The starting design is a 94-residue minibinder set against a C2H2-type domain-containing protein from Gammaproteobacteria.

Target: MKTKVEVYPADEQENGGFWVCVCIHVGSYYKHMEKSRIHCLDKQAVADATWNALHHKVCPECGHVFSTHGWEGIDVHWRANHEHIISYEDAWKLISKDKYVDVMLASAE

Starting binder: SLSLDEIIEALTAITMKKLIGEEDEDIDEYLKILAKSDPKLARKAMEEVEKDFLKNPVIYKYENGKPKKVTLSEEELEEILKEVREKLEKFISQ

Predicted structure:
Amino acid sequence: MKTKVEVYPADEQENGGFWVCVCIHVGSYYKHMEKSRIHCLDKQAVADATWNALHHKVCPECGHVFSTHGWEGIDVHWRANHEHIISYEDAWKLISKDKYVDVMLASAE
Amino acid sequence: SLSLDEIIEALTAITMKKLIGEEDEDIDEYLKILAKSDPKLARKAMEEVEKDFLKNPVIYKYENGKPKKVTLSEEELEEILKEVREKLEKFISQ
């Protein structure tokens, strides 16, 4: 099985433009992941959506790669793997501001 | 550990393999791995897979380098989704 980001034209009934979608490939078959579909009306929107779909967030504690846009799943991941370090709620205050490494790991100077 | 989306993708692929009749010996073993790694996350992922499939019950097949739309029977799709969920729940409880 393979996961790919694909771009395809939208129909006139869909107001034209393009869809950017994460697709699951099994042999010669594939499925659009409907939750991931983004309707784009110009080439810049397509480029942005494609870039975002390819760039995953990474847990700053362990390097786990999240496969969605943004931080979806960080709460479950943190509570399962890192809650003993600090709570998810406190960690998220630092992660969301890109401060986790600076605050938690800076003492390794 | 596996993310929610990684489990969604795996369950989607397993469901597709069953739908197209290209099941392999590893499907049950993979379902067991998903079920044991994080049962709550596996259940949430299964709900998302069911919603995603039923929102648009379509897959595509490449024939001669061109995509062909295959509209799924909702009855068959629901039977396969039920089978996958039942196997997942069985492995969670073992």
């Amino acid at each position: 099985m393979k996961t790919k980001v694909e771009v395809y034209p939208a129909d006139e009934q869909e107001n034209g433009g393009f869809w950017v979608c994460v697709c699951i490939h099994v042999g010669s078959y594939y499925k659009h992941m409907e939750k991931s579909r983004i309707h784009c009306l110009d080439k810049q929107a397509v480029a942005d959506a494609t870039w975002n779909a390819l760039h995953h967030k990474v847990c700053p504690e362990c390097g786990h790669v999240f496969s969605t846009h943004g931080w979806e799943g960080i709460d479950v991941h943190w509570r399962a793997n890192h809650e003993h370090i600090i709570s998810y709620e406190d960690a998220w205050k630092l992660i969301s501001k890109d401060k986790y490494v600076d605050v938690m790991l800076a003492s390794a100077e | 550990s596996l993310s929610l989306d990684e489990i969604i993708e795996a369950l989607t692929a397993i469901t597709m393999k069953k739908l197209i009749g290209e099941e392999d010996e590893d499907i049950d073993e993979y379902l067991k791995i998903l079920a044991k790694s994080d049962p709550k996350l596996a259940r949430k992922a299964m709900e998302e897979v069911e919603k995603d499939f039923l929102k648009n019950p379509v897959i595509y097949k490449y024939e001669n380098g061109k995509p062909k739309k295959v509209t799924l029977s909702e009855e068959e799709l629901e039977e396969i989704l039920k089978e996958v969920r039942e196997k997942l729940e069985k492995f969670i409880s073992q």

The binder's first helix lays T12, M16 and I20 across a largely nonpolar patch formed by target I24, V26, Y29 and M33. On helix 3, binder E48 and D52 form salt bridges with target K35 and K31, respectively. On strand 1, binder Y60 and Y62 pair backbone to backbone with target Y30 and S28.

Every structure here is modeled, and every verdict on binding is a prediction drawn from those models. Each mutant is made from the incumbent, the best design so far.

The calculations indicate that D5→Y + F53→E strongly disfavors complex formation. No reliable pose emerges. Binder D5, on helix 1, has no steady partner, whereas F53, on helix 3, rests against target K31. Trading that ring for a charge may be the larger cost, though the swaps are not separated.

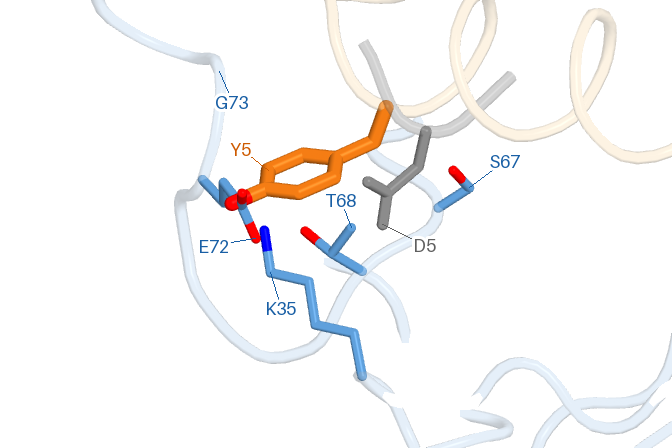
D5→Y near target K35, T68 and E72, with the old side chain gray, the new one orange and target residues blue. Here and below, any dashes link polar atoms that lie close in one sampled model; the text counts only contacts that most of the models share.

Mutant M16→I + I20→V is classed as enhancing predicted affinity. On helix 1, I16 keeps target I24 and V26 but gives up methionine's reach to Y29, Y30 and K31, while binder V20 still meets target Y29. Compact, branched side chains may seat the helix more comfortably. Both swaps carry forward.

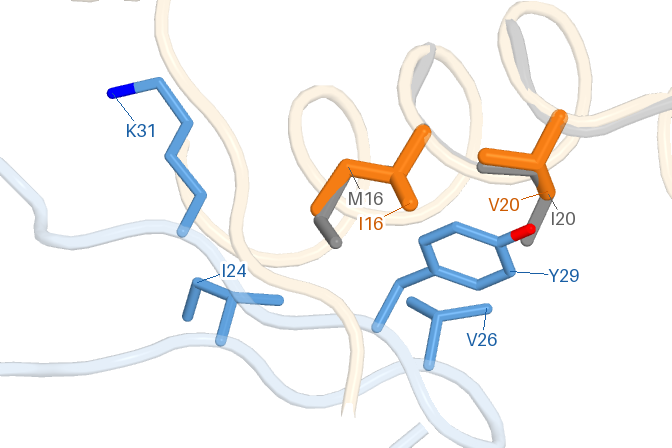
M16→I + I20→V beside target I24, V26, Y29 and K31.

Honestly, E9→Q + K17→A looks like a step backward in the model. On helix 1, Q9 hydrogen-bonds to target T3 where the incumbent's E9 bonds to target H69, and A17 only grazes target V26. Lysine's long carbon stem probably supplies packing that alanine cannot, although the lost charges may also matter.

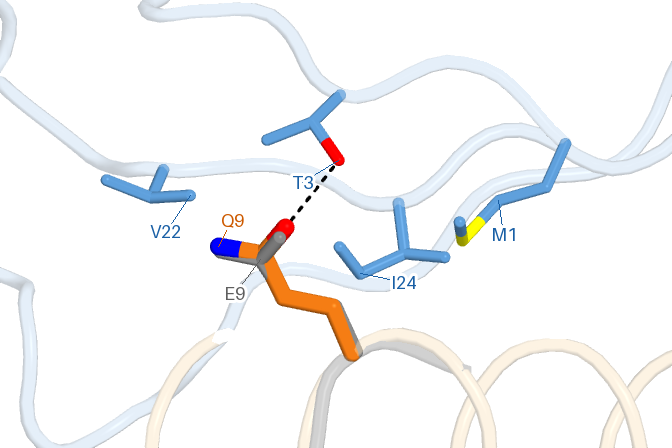
E9→Q beside target M1, T3, V22 and I24.

Built from the incumbent, A10→I + K61→P is predicted to be a far weaker binder. It finds no convincing placement. Binder A10, on helix 1, only brushes target M1, while K61 lies against target Y29, between the two backbone-paired tyrosines. Proline could distort that strand, or isoleucine could crowd the helix.

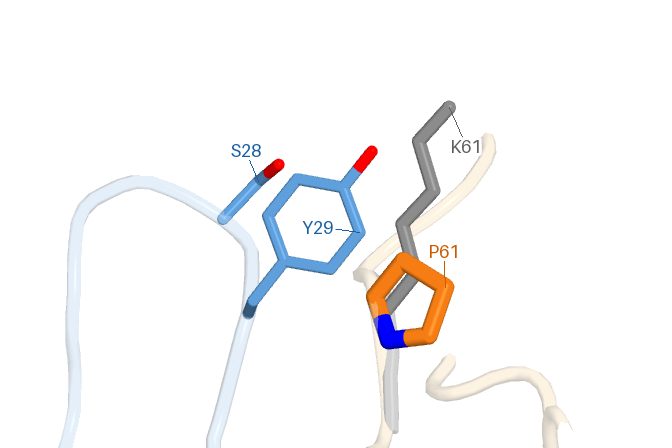
K61→P beside target S28 and Y29.

By calculation, D52→F + Y62→M disfavors the complex. F52 still touches target K31 and M33 but loses aspartate's salt bridge and its hydrogen bonds to the backbone of target E34 and K35. M62 preserves the strand pairing, so the missing polar network seems the likelier cause.

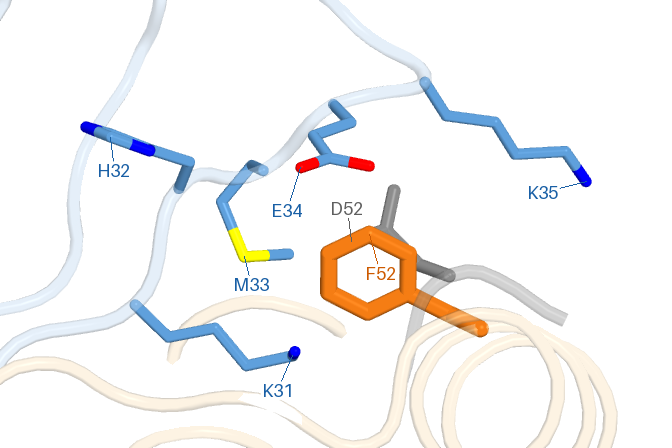
D52→F beside target K31, M33, E34 and K35.

For I16→T + N56→E, the predicted classification is sharply affinity-reducing. The model cannot place this mutant with confidence. Threonine brings a hydroxyl to nonpolar target I24 and V26, and glutamate replaces a loop asparagine that hydrogen-bonds to target E34. Poorer packing and repulsion between acids are both plausible.

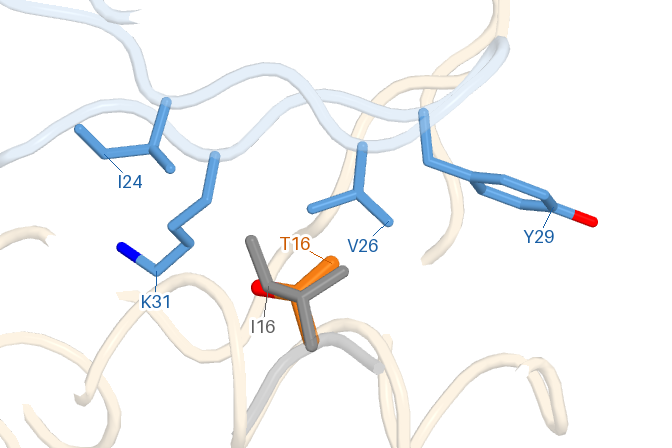
I16→T among target I24, V26, Y29 and K31.

The E48→R mutant looks like an improvement in predicted binding. Position 48 gives up its salt bridge with target K35, instead lying against target C62 and hydrogen-bonding to the backbone of E61 and C62. Arginine's length and donor groups seem suited to this loop's carbonyls. Binder K40 and L41 also gain target E109 and A106, respectively. This becomes the incumbent.

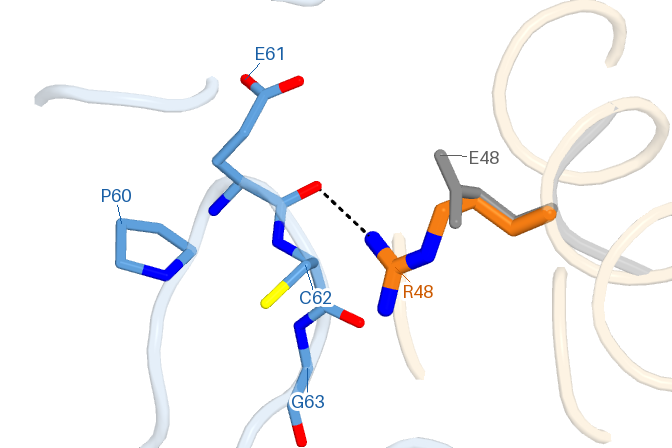
E48→R beside target P60, E61, C62 and G63.

The K18→Y + Y62→R mutant is expected to bind much more weakly than the incumbent. Position 18, on helix 1, has no lasting target contact either way. R62 keeps its pairing with target S28 and contact with Y30, but binder P67 leaves that ring and D52 loses its bond to target K35. The contacts at the swapped sites do not explain so large a drop.

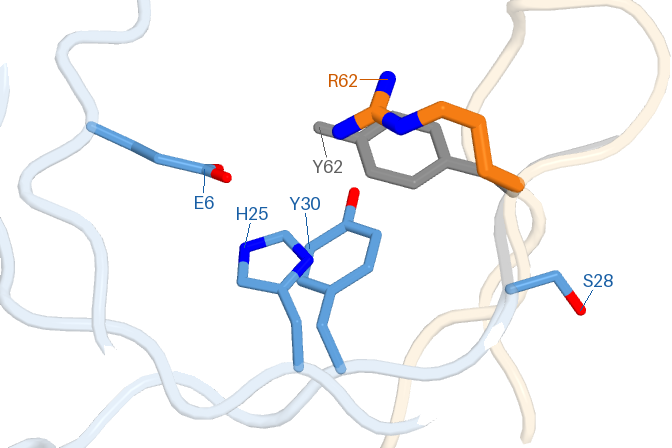
Y62→R near target E6, H25, S28 and Y30.

The calculations have V20→I + R48→K heavily disfavoring association. No trustworthy pose remains. Lysine keeps the charge but lacks arginine's broad hydrogen-bonding head, which may matter at target E61 and C62. I20 is tolerated against target Y29 in the starting design, yet could contribute here.

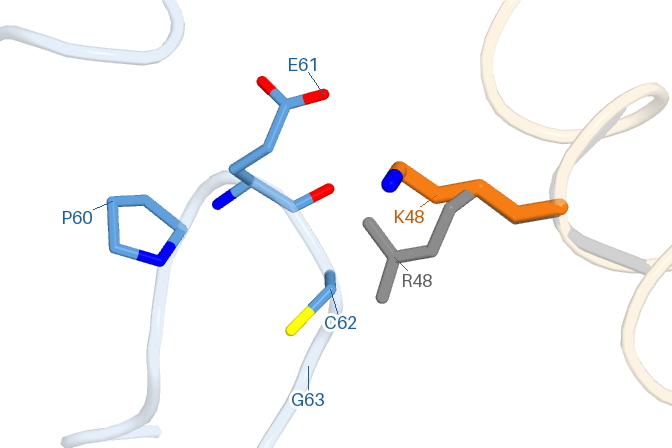
R48→K beside target P60, E61, C62 and G63.

Mutant I8→V + F53→L is classed as greatly reducing computed affinity. Its placement is uncertain. Binder I8, on helix 1, hardly reaches target M33, and F53 leans on target K31. Both swaps shrink nonpolar side chains, so they may loosen the binder's own core as well as the interface.

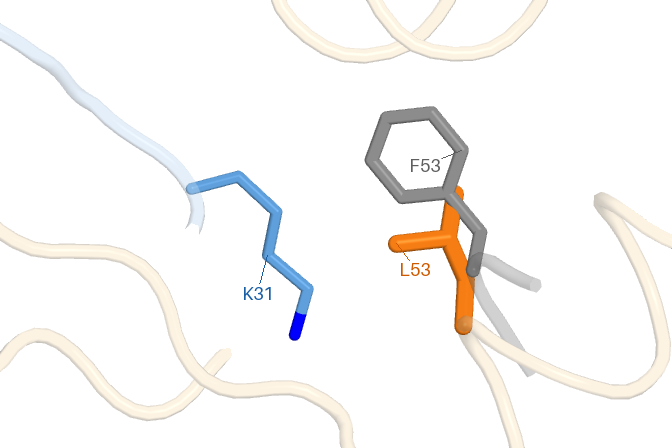
F53→L beside target K31.

Frankly, V20→I + K61→I looks like a large step backward in the model. No dependable complex forms. In the incumbent both positions touch target Y29, and a bulkier residue at 20 with a branched one at 61 may fit poorly around that ring.

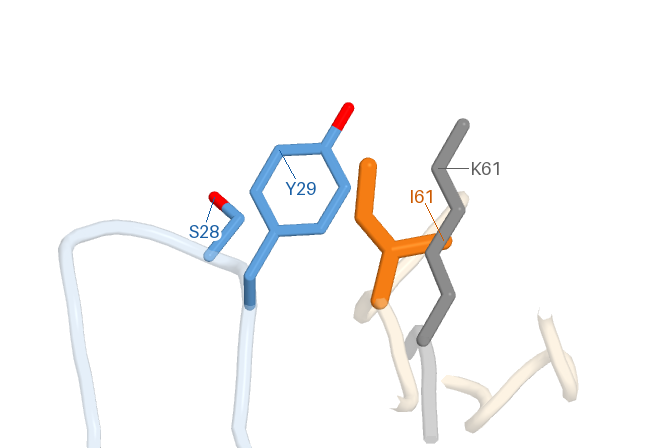
K61→I beside target S28 and Y29.

Made from the incumbent, L41→K is by far the weaker binder in prediction. This helix 3 position moves from target A106 to V101, binder D38 comes close to the like-charged target D102, and binder D52 loses contact with target M33 and the K35 backbone. A charge seems ill suited to this nonpolar spot.

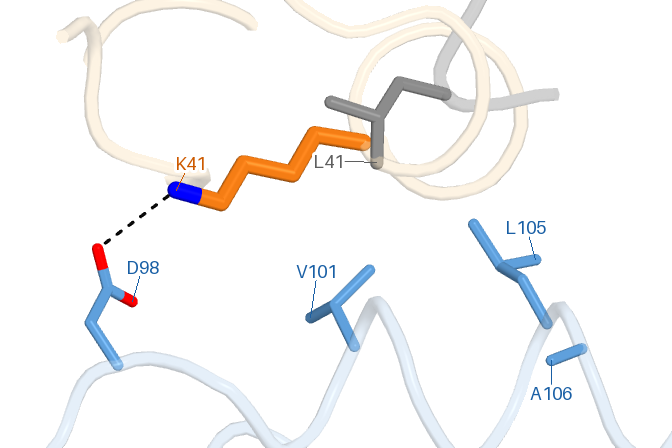
L41→K near target D98, V101, L105 and A106.

Modeling indicates that R48→E + P67→A strongly disfavors binding. A67, on strand 2, still touches target Y30. E48, however, releases the backbone of target E61 and C62 and scarcely reaches K35, while binder K40 and L41 lose their partners. That suggests helix 3 has lost an anchor.

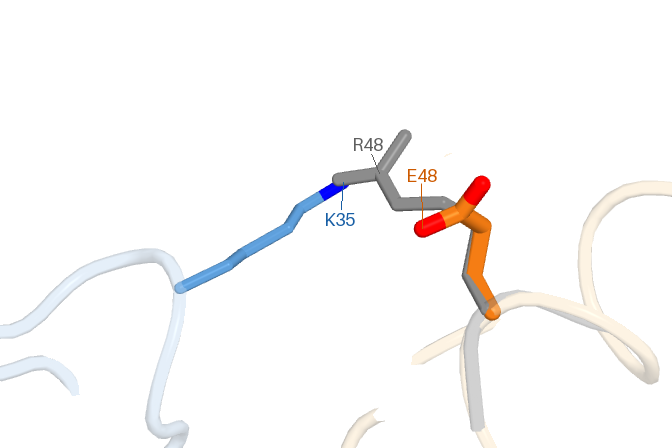
R48→E near target K35.

For R48→E + Y62→R, the computed verdict is severely affinity-reducing. The binder shifts on the target. E48 recovers the salt bridge with target K35 but abandons the C62 loop, and binder R62 keeps its backbone bond to target S28 while losing Y30. Either loss could contribute.

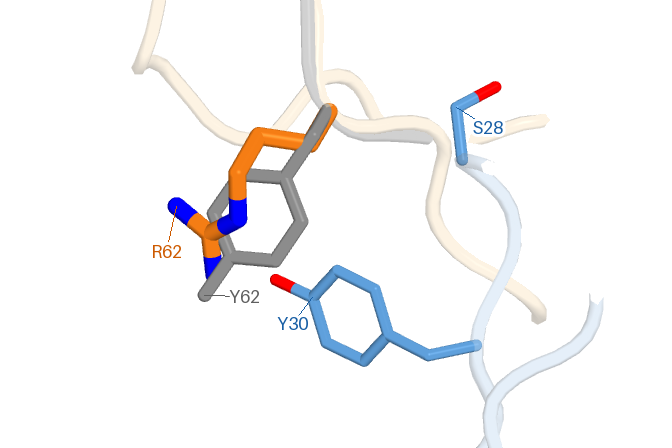
Y62→R beside target S28 and Y30.

D5→E + V70→I looks like a step forward in the model. The incumbent's D5 hydrogen-bonds to target H56; the longer E5 drops that bond but lies against both H56 and V58. On strand 2, I70 reaches target Y29, where valine has no steady contact, and binder K61 gains a hydrogen bond to the same tyrosine. Added reach may outweigh the losses, which include binder L41's contact with target A106 and R48's bond to target E61. Both swaps are kept.

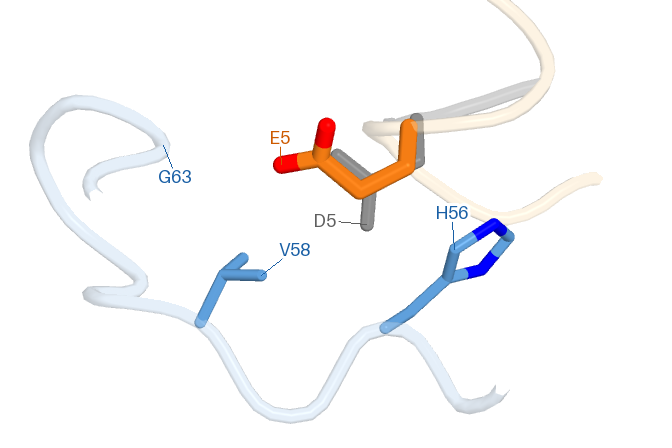
D5→E beside target H56, V58 and G63.

Against the new incumbent, I16→G + E22→V is predicted to bind far more weakly. The model settles on no clear pose. Glycine removes the side chain covering target V26 and tends to destabilize helices. Binder E22, in a loop, only skims target Y29, making position 16 the stronger suspect.

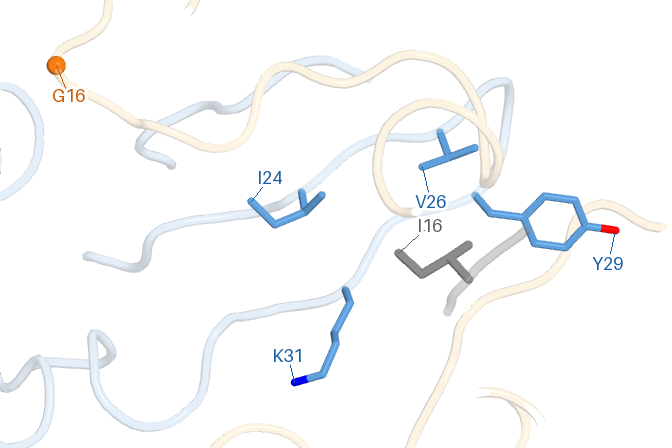
I16→G among target I24, V26, Y29 and K31.

The calculations show K40→W + D52→M weighing heavily against complex formation. No credible arrangement appears. Both swaps remove salt bridges from helix 3, K40's with target E109 and D52's with target K31. Methionine also cannot reproduce aspartate's grip on the target backbone, so lost polar anchoring is a likely explanation.

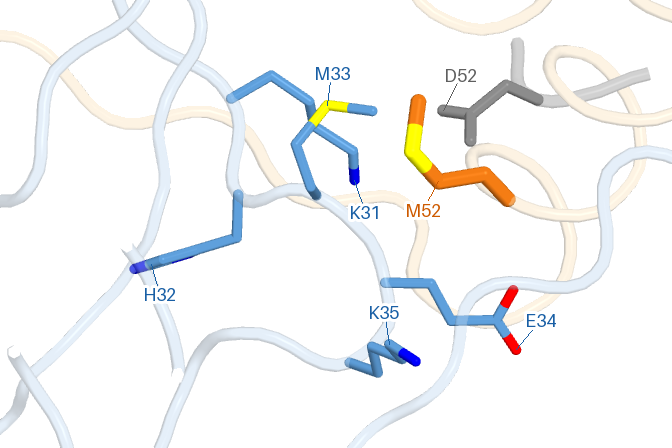
D52→M beside target K31, M33, E34 and K35.

R48→E alone is classed as strongly reducing predicted affinity. E48 again pairs with target K35, but the hold on target C62 disappears, along with the salt bridges from binder K40 and K44 to target E109 and E61. This isolates position 48 and suggests that arginine positions the neighboring stretch of helix.

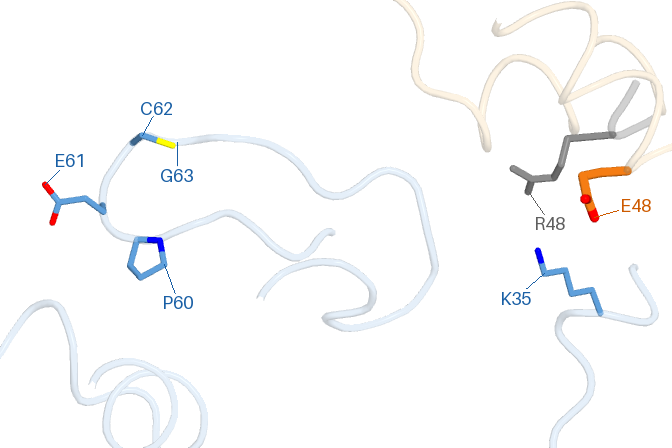
R48→E near target K35, E61 and C62.

The best design carries D5→E + M16→I + I20→V + E48→R + V70→I. It has a confidently modeled interface and is predicted to bind far better than the start.

Final binder: SLSLEEIIEALTAITIKKLVGEEDEDIDEYLKILAKSDPKLARKAMERVEKDFLKNPVIYKYENGKPKKITLSEEELEEILKEVREKLEKFISQ

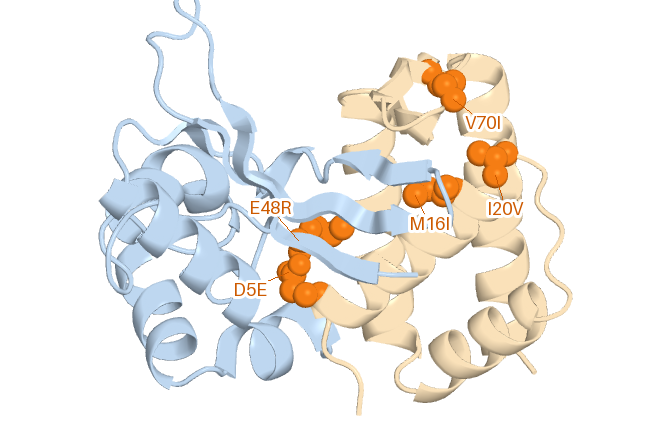
The final complex, with the target pale blue, the binder pale orange and the changed side chains as orange spheres.

The predictions favor a binder anchored along helix 3. The clearest preference is arginine at 48, reaching the backbone of target C62, over glutamate paired with target K35. Leucine at 41 also beats lysine in a single swap. Paired swaps support aspartate at 52 for target K31 and the E34–K35 backbone, lysine at 40 for target E109, and phenylalanine at 53.

Elsewhere, again on paired evidence, the models favor compact nonpolar residues at binder 16 and 20 over target V26 and Y29, slightly longer side chains at 5 and 70, and an intact binder Y60–K61–Y62 strand. They argue against glycine or a polar residue at 16, nonpolar replacements at 52, an acid at 56 facing target E34, and replacing binder K61 or Y62.